Student: Which surface does this antibody Fv cover on its target, the Nitrosopumilus output domain-containing protein from Thermococcus?

The target is MSDPRVGSAMVTATAKEILRRLGRPFEATITAYLNSKYDKGIEIIEEDPRKFYSALKELFGEFAAKIFIYNLVAELHLPVKSTEIEDLLQILEEYIGG

The starting design is VH: EVQLQQSGPELVKPGASVKMSCKASGYILANYRMHWVKQKPGQGLEWIGYINAGKGIIKYNEKFKGKATLTSDKSSSTAYMELSSLTSEDSAVYYCARFRPNVYWGQGTLVTVSA VL: DIVMTQSPATLSVTPGDRVSLSCRASQSIDEYLHWYRQKSHESPRLLIKYATTLESGIPSRFSGSGSGSDFTLSINSVEPEDVGVYYCQNADPSQPTFGSGTKLEIK

A model of the two together, with the target as the first chain:
């Protein structure tokens, strides 16, 4: 198990990197949504990955949101036993500290 | 197997303090939030607060600020709650619990405040 | 703070009845709603997580529905062992507050 402080920083950094690869409009859109709904930016993912997933789902659809979370878990090199979204969210929750 | 084992019942006088414990086994305490919940006899569940020892974060329900103090000892895998300035309103069962990613409850600690 | 309101306070039923218990949040909590049952002298037991997901080991007669601010726990055929107090919980990890409970009794 990694240090929760390190895991939190890695999750946020990796999520931002994936968003930048998708394009600045994608990053700007989700940042604005998160600020409006939760008064937080992308960093909400290190507090509650499920809120981040819900934002992706609302803005870009469920399929795109699931692919994003899968890619995030994969780029963090975390062990994946399932591709189900609930399992992937649990892996992230463990990594950032519960 | 995750288990939360709480300290035994306490009979205390008004004005005193009491400190109870919750020993976590089957996981690393510092990696998760440990919550505390109050339940007065015949009444509902009331969230007190949590401690996240690994991130150095403690959060209290505003109602319990000044009443409850949460601490932990990582080396013994034990979380603690101290209640100060006890009154009859503090007589209750107190639970420790972990809510994420999975839910576990301790067995509860009965505190009775009696003159 | 988000207030969780449960109704009814007490529900008296006959074994075999289908029952529904209501929980309302004062603000939207999306799907962040857990349901517990607490039997006398026991710790609460998780039944439903995130509004609709049945916890492992919980009988299929239990189900949850709702999203946002209105949630329902259903028991499609009440059994005598279902007696207890049912609590909803705002499952937000930063402030997991509880409803006041619904007591389920057998007539």
């Amino acid at each position: 198990m990694s240090d929760p402080r390190v895991g939190s920083a890695m999750v946020t950094a990796t999520a931002k990197e994936i968003l930048r690869r998708l394009g600045r409009p994608f990053e700007a859109t989700i940042t604005a949504y998160l600020n409006s709904k939760y008064d937080k930016g992308i960093e909400i993912i290190e507090e509650d990955p499920r809120k981040f997933y819900s934002a992706l789902k609302e803005l870009f659809g469920e399929f795109a949101a699931k692919i994003f979370i899968y890619n995030l878990v994969a780029e963090l090199h975390l062990p994946v036993k399932s591709t189900e979204i609930e399992d992937l969210l649990q892996i992230l929750e463990e990594y950032i500290g519960g | 197997e995750v288990q939360l084992q709480q300290s035994g019942p306490e009979l205390v006088k008004p004005g005193a303090s009491v400190k109870m414990s919750c020993k976590a086994s089957g996981y690393i305490l510092a990696n998760y939030r440990m919550h505390w919940v109050k339940q007065k006899p015949g009444q509902g569940l009331e969230w007190i607060g949590y401690i996240n020892a690994g991130k150095g974060i403690i959060k209290y329900n505003e109602k319990f600020k000044g009443k409850a103090t949460l601490t932990s000892d990582k080396s013994s895998s034990t979380a603690y709650m101290e209640l100060s300035s006890l009154t009859s309103e503090d007589s209750a069962v107190y639970y420790c619990a972990r809510f994420r990613p999975n839910v576990y409850w301790g067995q509860g600690t009965l505190v009775t405040v009696s003159a | 703070d988000i207030v969780m309101t449960q109704s009814p306070a007490t529900l008296s039923v006959t074994p075999g009845d289908r029952v529904s218990l209501s929980c309302r949040a004062s603000q939207s909590i999306d799907e962040y709603l857990h349901w517990y049952r607490q039997k006398s002298h026991e710790s609460p037991r998780l039944l439903i997580k995130y509004a609709t997901t049945l916890e492992s080991g919980i009988p299929s007669r239990f189900s949850g529905s709702g999203s946002g601010s209105d949630f329902t726990l259903s028991i499609n055929s009440v059994e005598p062992e279902d007696v207890g107090v049912y609590y909803c919980q705002n499952a937000d990890p930063s402030q997991p507050t509880f409803g006041s409970g619904t007591k389920l009794e057998i007539k």

Tutor: It covers a highly charged, mostly helical face and both ends of the target chain. The heavy chain reaches Pro4 to Ser8 and Gln90 to the terminal Gly98, while the light chain meets Lys37, Asp48, Arg50 and Lys51. Binder residues are labelled heavy or light, unlabelled residues are the target's, and numbering is sequential along each chain. Every structure and every verdict on binding here is computed, not measured.

Student: What does the replacement heavy Lys55Tyr do in the first trial?

Tutor: The modelled interface deteriorates sharply. The lysine in CDR-H2 rests on Pro4 and hydrogen bonds to Ser8 and the Ile96 backbone. Tyrosine yields no reliable pose, so the site may need a slender, positively charged side chain.

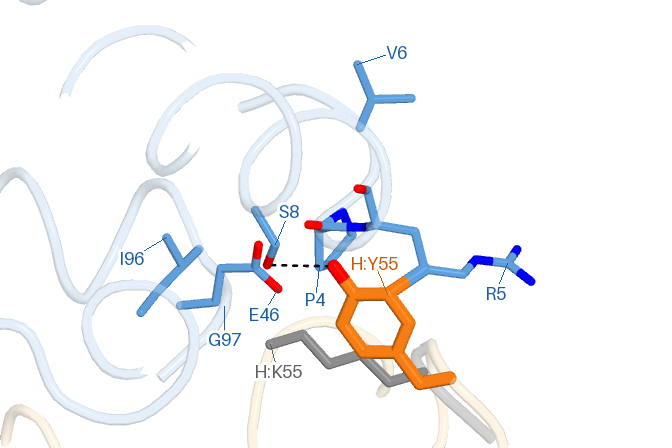
Heavy Lys55Tyr near Pro4, Ser8 and Ile96, with the old side chain gray, the new one orange and target residues blue. Here and below, any dashes link polar atoms that lie close in one sampled model; only those that persist from model to model count as bonds in the text.

Student: And light Asp30Glu, in CDR-L1?

Tutor: Predicted binding is essentially unchanged. Both acids form a salt bridge with Lys37, and the longer glutamate adds a hydrogen bond to Tyr38 without evident benefit. Aspartate stays.

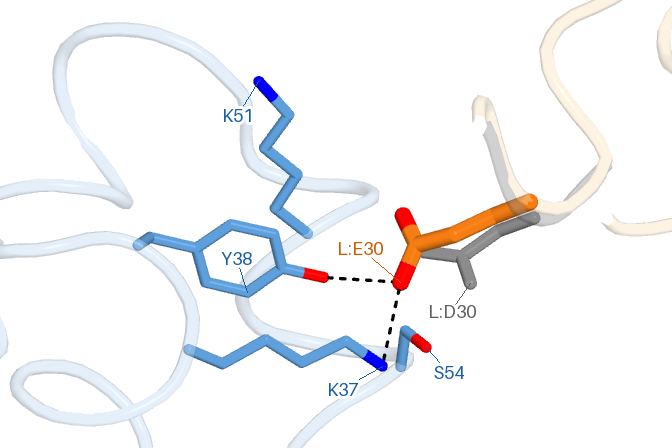
Light Asp30Glu beside Lys37 and Tyr38.

Student: What about light Tyr50Trp, in CDR-L2?

Tutor: This design is predicted to bind more tightly and becomes the parent sequence, the running best on which replacements build. Both rings lie against Arg50, but tryptophan's broader face may suit the flat, charged end of arginine better. Heavy Arg100 also gains a salt bridge with Glu93, though a few other heavy-chain contacts lapse.

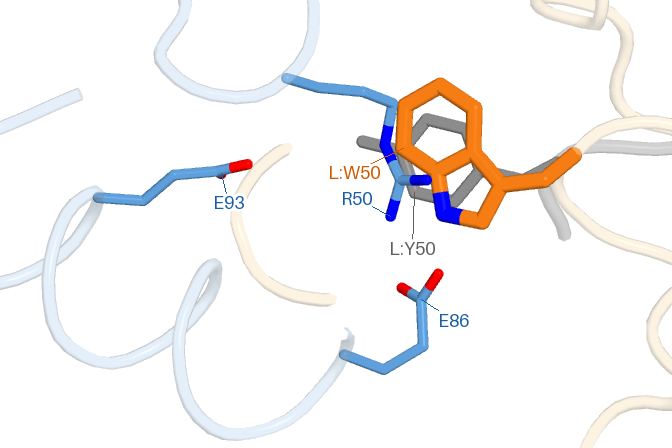
Light Tyr50Trp with Arg50, Glu86 and Glu93.

Student: How does heavy Asn31Tyr fare in CDR-H1?

Tutor: The modelled interface deteriorates. The backbone hydrogen bond to Gly98 survives and the ring reaches Pro4, while light Pro93 loses touch with Asp48. These contacts don't clearly explain the decline.

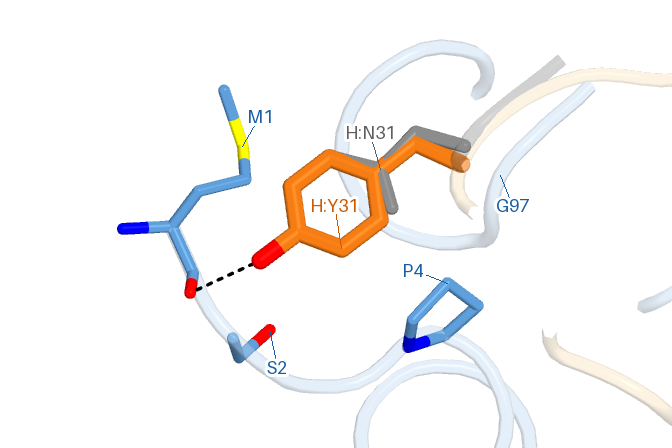
Heavy Asn31Tyr near Ser2, Pro4 and Gly97.

Student: What happens with heavy Asn52Phe, in CDR-H2?

Tutor: The modelled interface improves, and phenylalanine is kept. Asparagine only grazes Gly97, whereas the ring settles against Gly97 and Gly98. Glycines leave their backbone exposed, which plausibly suits a flat ring. Heavy Arg33 also gains a backbone hydrogen bond with Gly98.

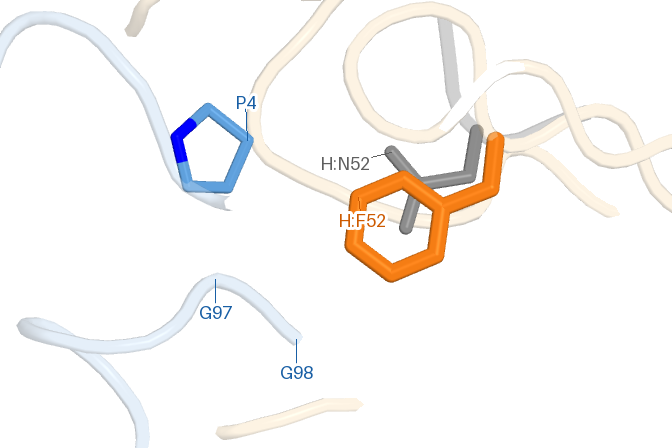
Heavy Asn52Phe with Pro4, Gly97 and Gly98.

Student: And light Ser94Leu, in CDR-L3?

Tutor: Tighter binding is predicted, so leucine joins the parent sequence. Serine makes no lasting contact, and leucine just brushes Lys40 and Glu47. Heavy Phe52 now also meets Pro4, so the benefit may be partly indirect.

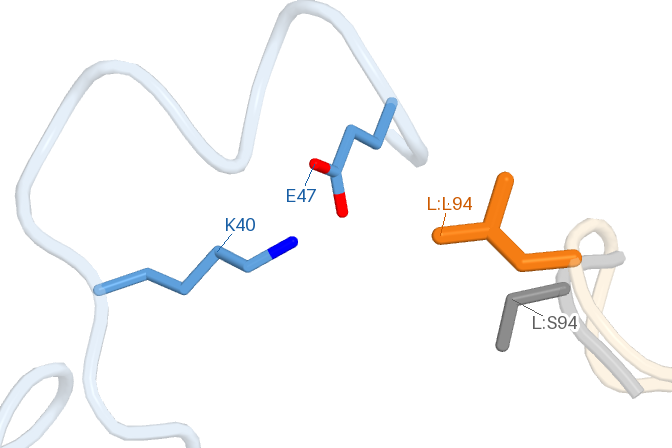
Light Ser94Leu near Lys40 and Glu47.

Student: What does heavy Pro101Asn do in CDR-H3?

Tutor: It is predicted to bind far more weakly. Proline sits against Gln90 and Glu94, while asparagine retains only Glu94. Heavy Phe52 also loses Pro4 and Gly97, suggesting that proline's rigidity helps position more than its own loop.

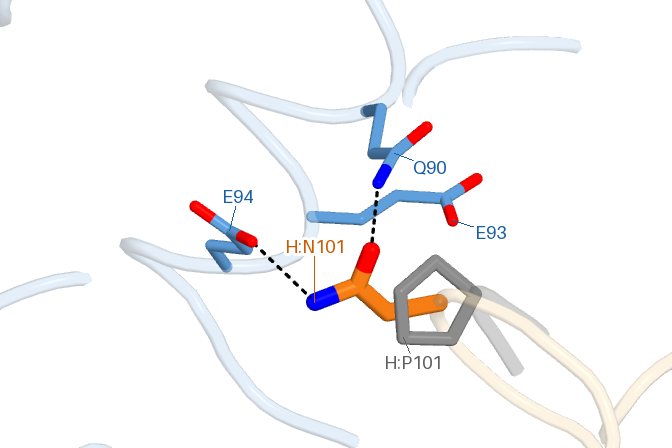
Heavy Pro101Asn with Gln90, Glu93 and Glu94.

Student: What about heavy Gly56Asp together with light Tyr32Glu?

Tutor: The modelled interface improves, and both are carried forward. Heavy Asp56 forms a salt bridge with Arg5, where glycine has no stable contact. Light Glu32 gives up tyrosine's hydrogen bonds to Asp48 and the Lys51 backbone but forms a salt bridge with Lys51, despite lying near the like-charged Asp48. Both acids find positive partners, and neither can be credited alone.

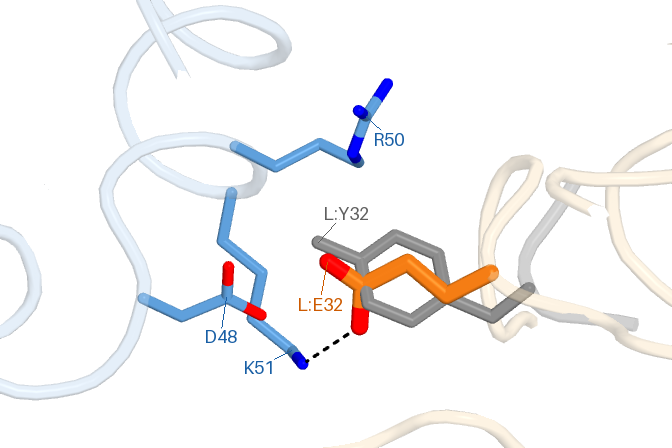
Light Tyr32Glu with Asp48, Arg50 and Lys51.

Student: And heavy Phe52Ser with heavy Gly54Ala?

Tutor: The modelled interface holds about level, so the parent sequence stands. Serine loses the ring's contacts with Pro4 and Gly97. Alanine, where glycine scarcely reaches the target, rests on Pro4 and makes a backbone hydrogen bond to Arg5. One replacement may offset the other.

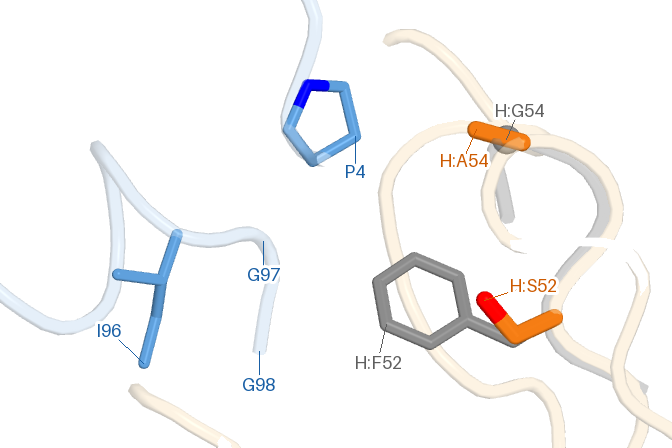
Heavy Phe52Ser and heavy Gly54Ala near Pro4, Gly97 and Gly98.

Student: How does heavy Lys55Met turn out?

Tutor: Predicted binding is much weaker, and no dependable pose emerges. Lysine here touches Pro4 and hydrogen bonds to Arg5 and Ser8. Methionine is similarly slender but lacks the charged amino group, so shape alone seems insufficient.

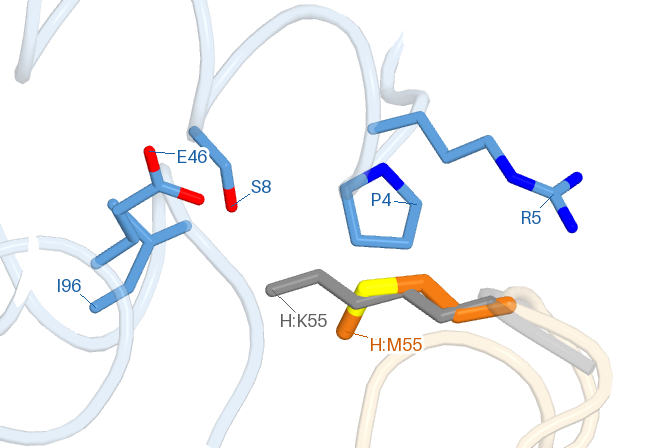
Heavy Lys55Met laid onto the parent sequence's pose, near Pro4, Arg5 and Ser8.

Student: What about heavy Pro101Arg?

Tutor: The modelled interface deteriorates badly. Arginine forms a salt bridge with Glu94 but gives up proline's contacts with Gln90 and Glu93, and heavy Tyr32 loses its hold on Glu94. Matching the charge apparently cannot make up for proline's fit.

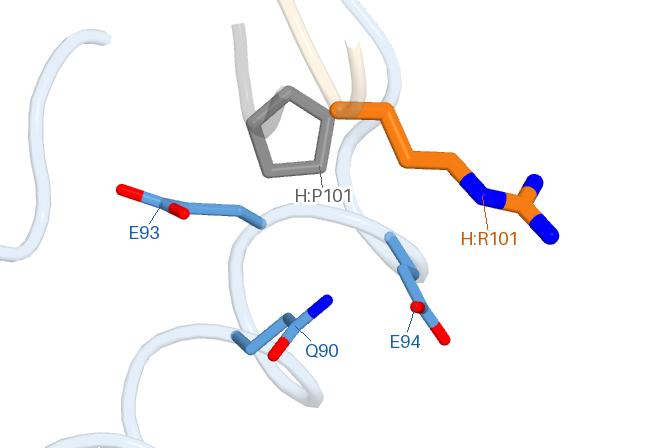
Heavy Pro101Arg with Gln90, Glu93 and Glu94.

Student: And heavy Lys55Glu with heavy Asp56Glu?

Tutor: The pair is predicted to bind much more weakly. Heavy Glu55 takes over the salt bridge with Arg5, but loses Pro4 and Ser8 and lies near the negative Asp3. Heavy Glu56 has no steady partner. Losing lysine is a plausible cause, though this trial doesn't isolate it.

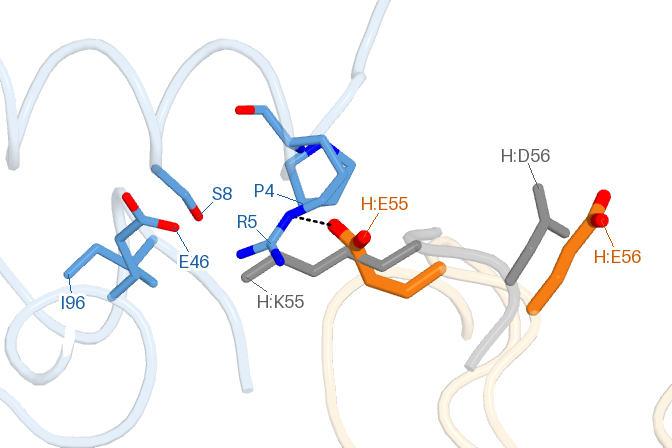
Heavy Lys55Glu and heavy Asp56Glu near Pro4, Arg5 and Ser8.

Student: What does heavy Arg33Ile do in CDR-H1?

Tutor: The modelled interface deteriorates severely, leaving no trustworthy pose. Arginine lies against Gly98 and hydrogen bonds to it through both backbone and side chain. Isoleucine's short, branched hydrocarbon cannot donate such a bond, which probably loosens the grip on the target's tail.

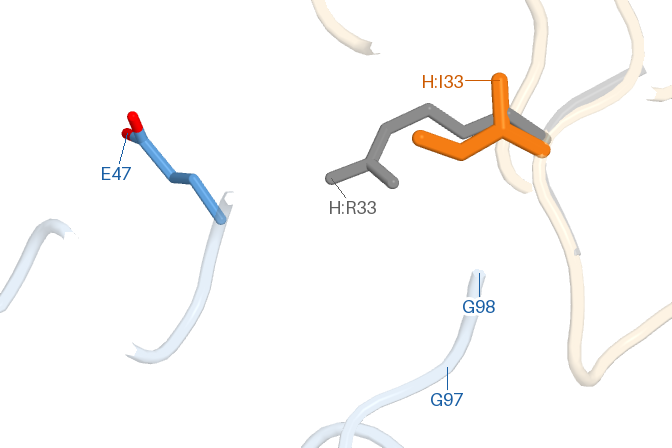
Heavy Arg33Ile laid onto the parent sequence's pose, near Glu47, Gly97 and Gly98.

Student: How about heavy Pro101Met?

Tutor: Far weaker binding is predicted. Methionine keeps contact with Glu93 and Glu94 but loses Gln90, as asparagine and arginine do. Polar, charged and nonpolar replacements all fall short, which points to proline's compact ring and constrained backbone.

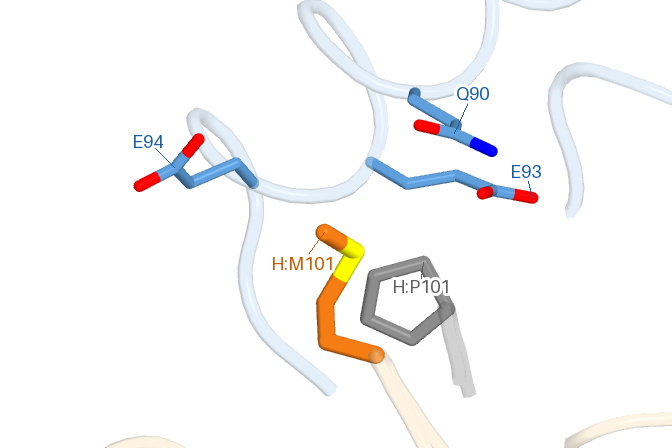
Heavy Pro101Met with Gln90, Glu93 and Glu94.

Student: And heavy Lys55Glu with heavy Asp56Gln?

Tutor: The modelled interface deteriorates steeply. Neither new residue holds a lasting contact, so lysine's hydrogen bonds and aspartate's salt bridge with Arg5 vanish together. Their shares of the loss cannot be separated.

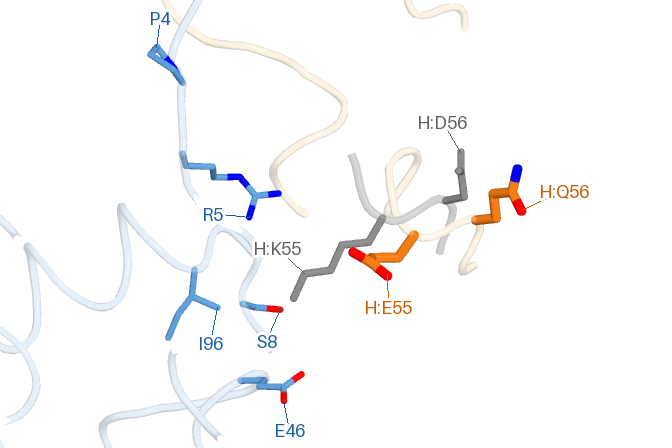
Heavy Lys55Glu and heavy Asp56Gln near Pro4, Arg5 and Ser8.

Student: What happens with heavy Ala30Glu, in CDR-H1?

Tutor: Predicted binding hardly moves. Either residue only skims Pro4, so the added charge seems to find no partner at this edge. Alanine remains.

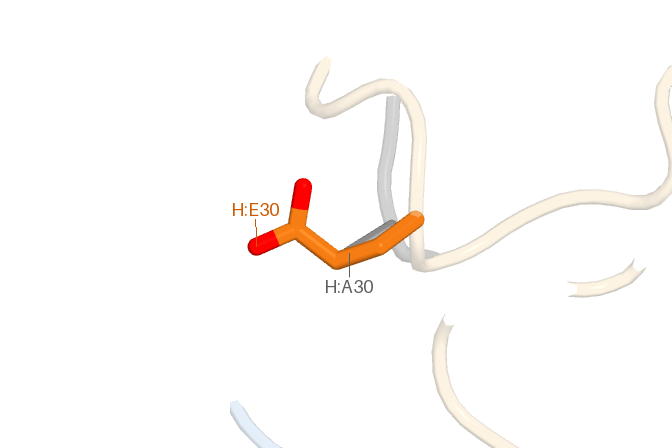
Heavy Ala30Glu, with no target residue close enough to draw.

Student: What about heavy Asn31Asp with heavy Gly54Asn?

Tutor: This variant is predicted to bind more weakly. Aspartate preserves the backbone bond with Gly98, and the new asparagine rests on Pro4. However, heavy Phe52 loses Pro4 and heavy Tyr32 no longer packs against Glu94. The neighbours may be displaced, but by which replacement is unclear.

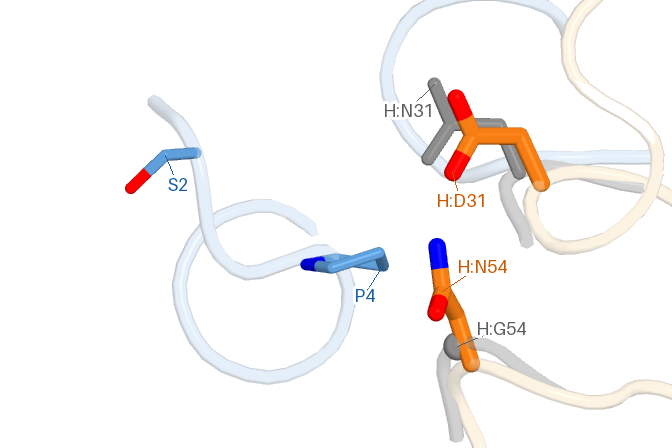
Heavy Asn31Asp and heavy Gly54Asn near Ser2 and Pro4.

Student: And light Pro93Ile, in CDR-L3?

Tutor: The modelled interface deteriorates. Both residues touch Asp48, but heavy Tyr32 loses packing against Glu94, and heavy Arg100 against Glu93. Proline may help set the loop's shape and thereby the seating of the heavy chain.

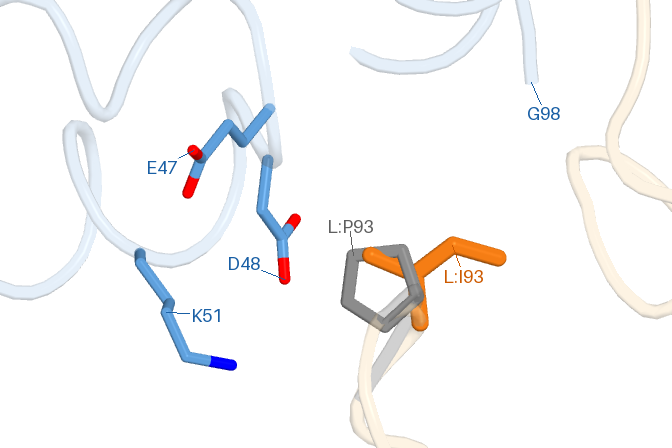
Light Pro93Ile near Glu47, Asp48 and Lys51.

Student: Which design is best overall?

Tutor: The one carrying heavy Asn52Phe and Gly56Asp with light Tyr32Glu, Tyr50Trp and Ser94Leu. It has a confidently modelled interface and is predicted to bind far more tightly than the start.

Its sequence is VH: EVQLQQSGPELVKPGASVKMSCKASGYILANYRMHWVKQKPGQGLEWIGYIFAGKDIIKYNEKFKGKATLTSDKSSSTAYMELSSLTSEDSAVYYCARFRPNVYWGQGTLVTVSA VL: DIVMTQSPATLSVTPGDRVSLSCRASQSIDEELHWYRQKSHESPRLLIKWATTLESGIPSRFSGSGSGSDFTLSINSVEPEDVGVYYCQNADPLQPTFGSGTKLEIK

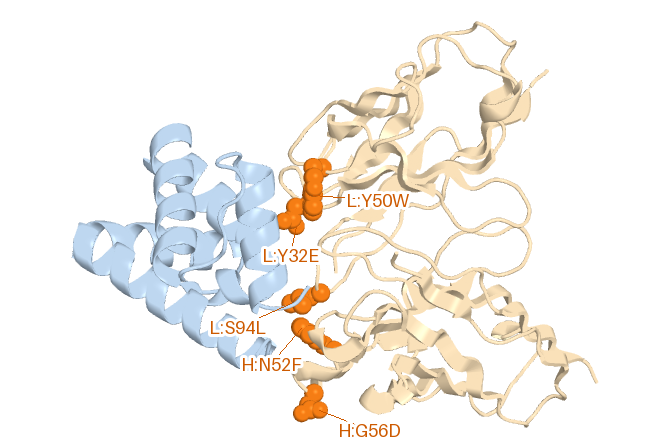
The final complex, with the target pale blue, the binder pale orange and side chains that differ from the start as orange spheres.

Student: So what does this target want from a binder?

Tutor: The predictions favor three anchors: heavy Lys55 hydrogen bonding near Ser8, heavy Arg33 holding Gly98, and heavy Pro101 fitted against Gln90, Glu93 and Glu94. Around them, they favor a broad ring on Arg50 from light Trp50, leucine at light 94, and acids facing Arg5 and Lys51, supplied jointly by heavy Asp56 and light Glu32. Heavy Phe52 helps cover the tail, although serine there is tolerated alongside heavy Ala54. Either acid serves at light 30, opposite Lys37.

They argue against replacing the anchors or light Pro93, and against tyrosine at heavy 31. An added salt bridge or contact is not expected to pay if it costs the existing fit.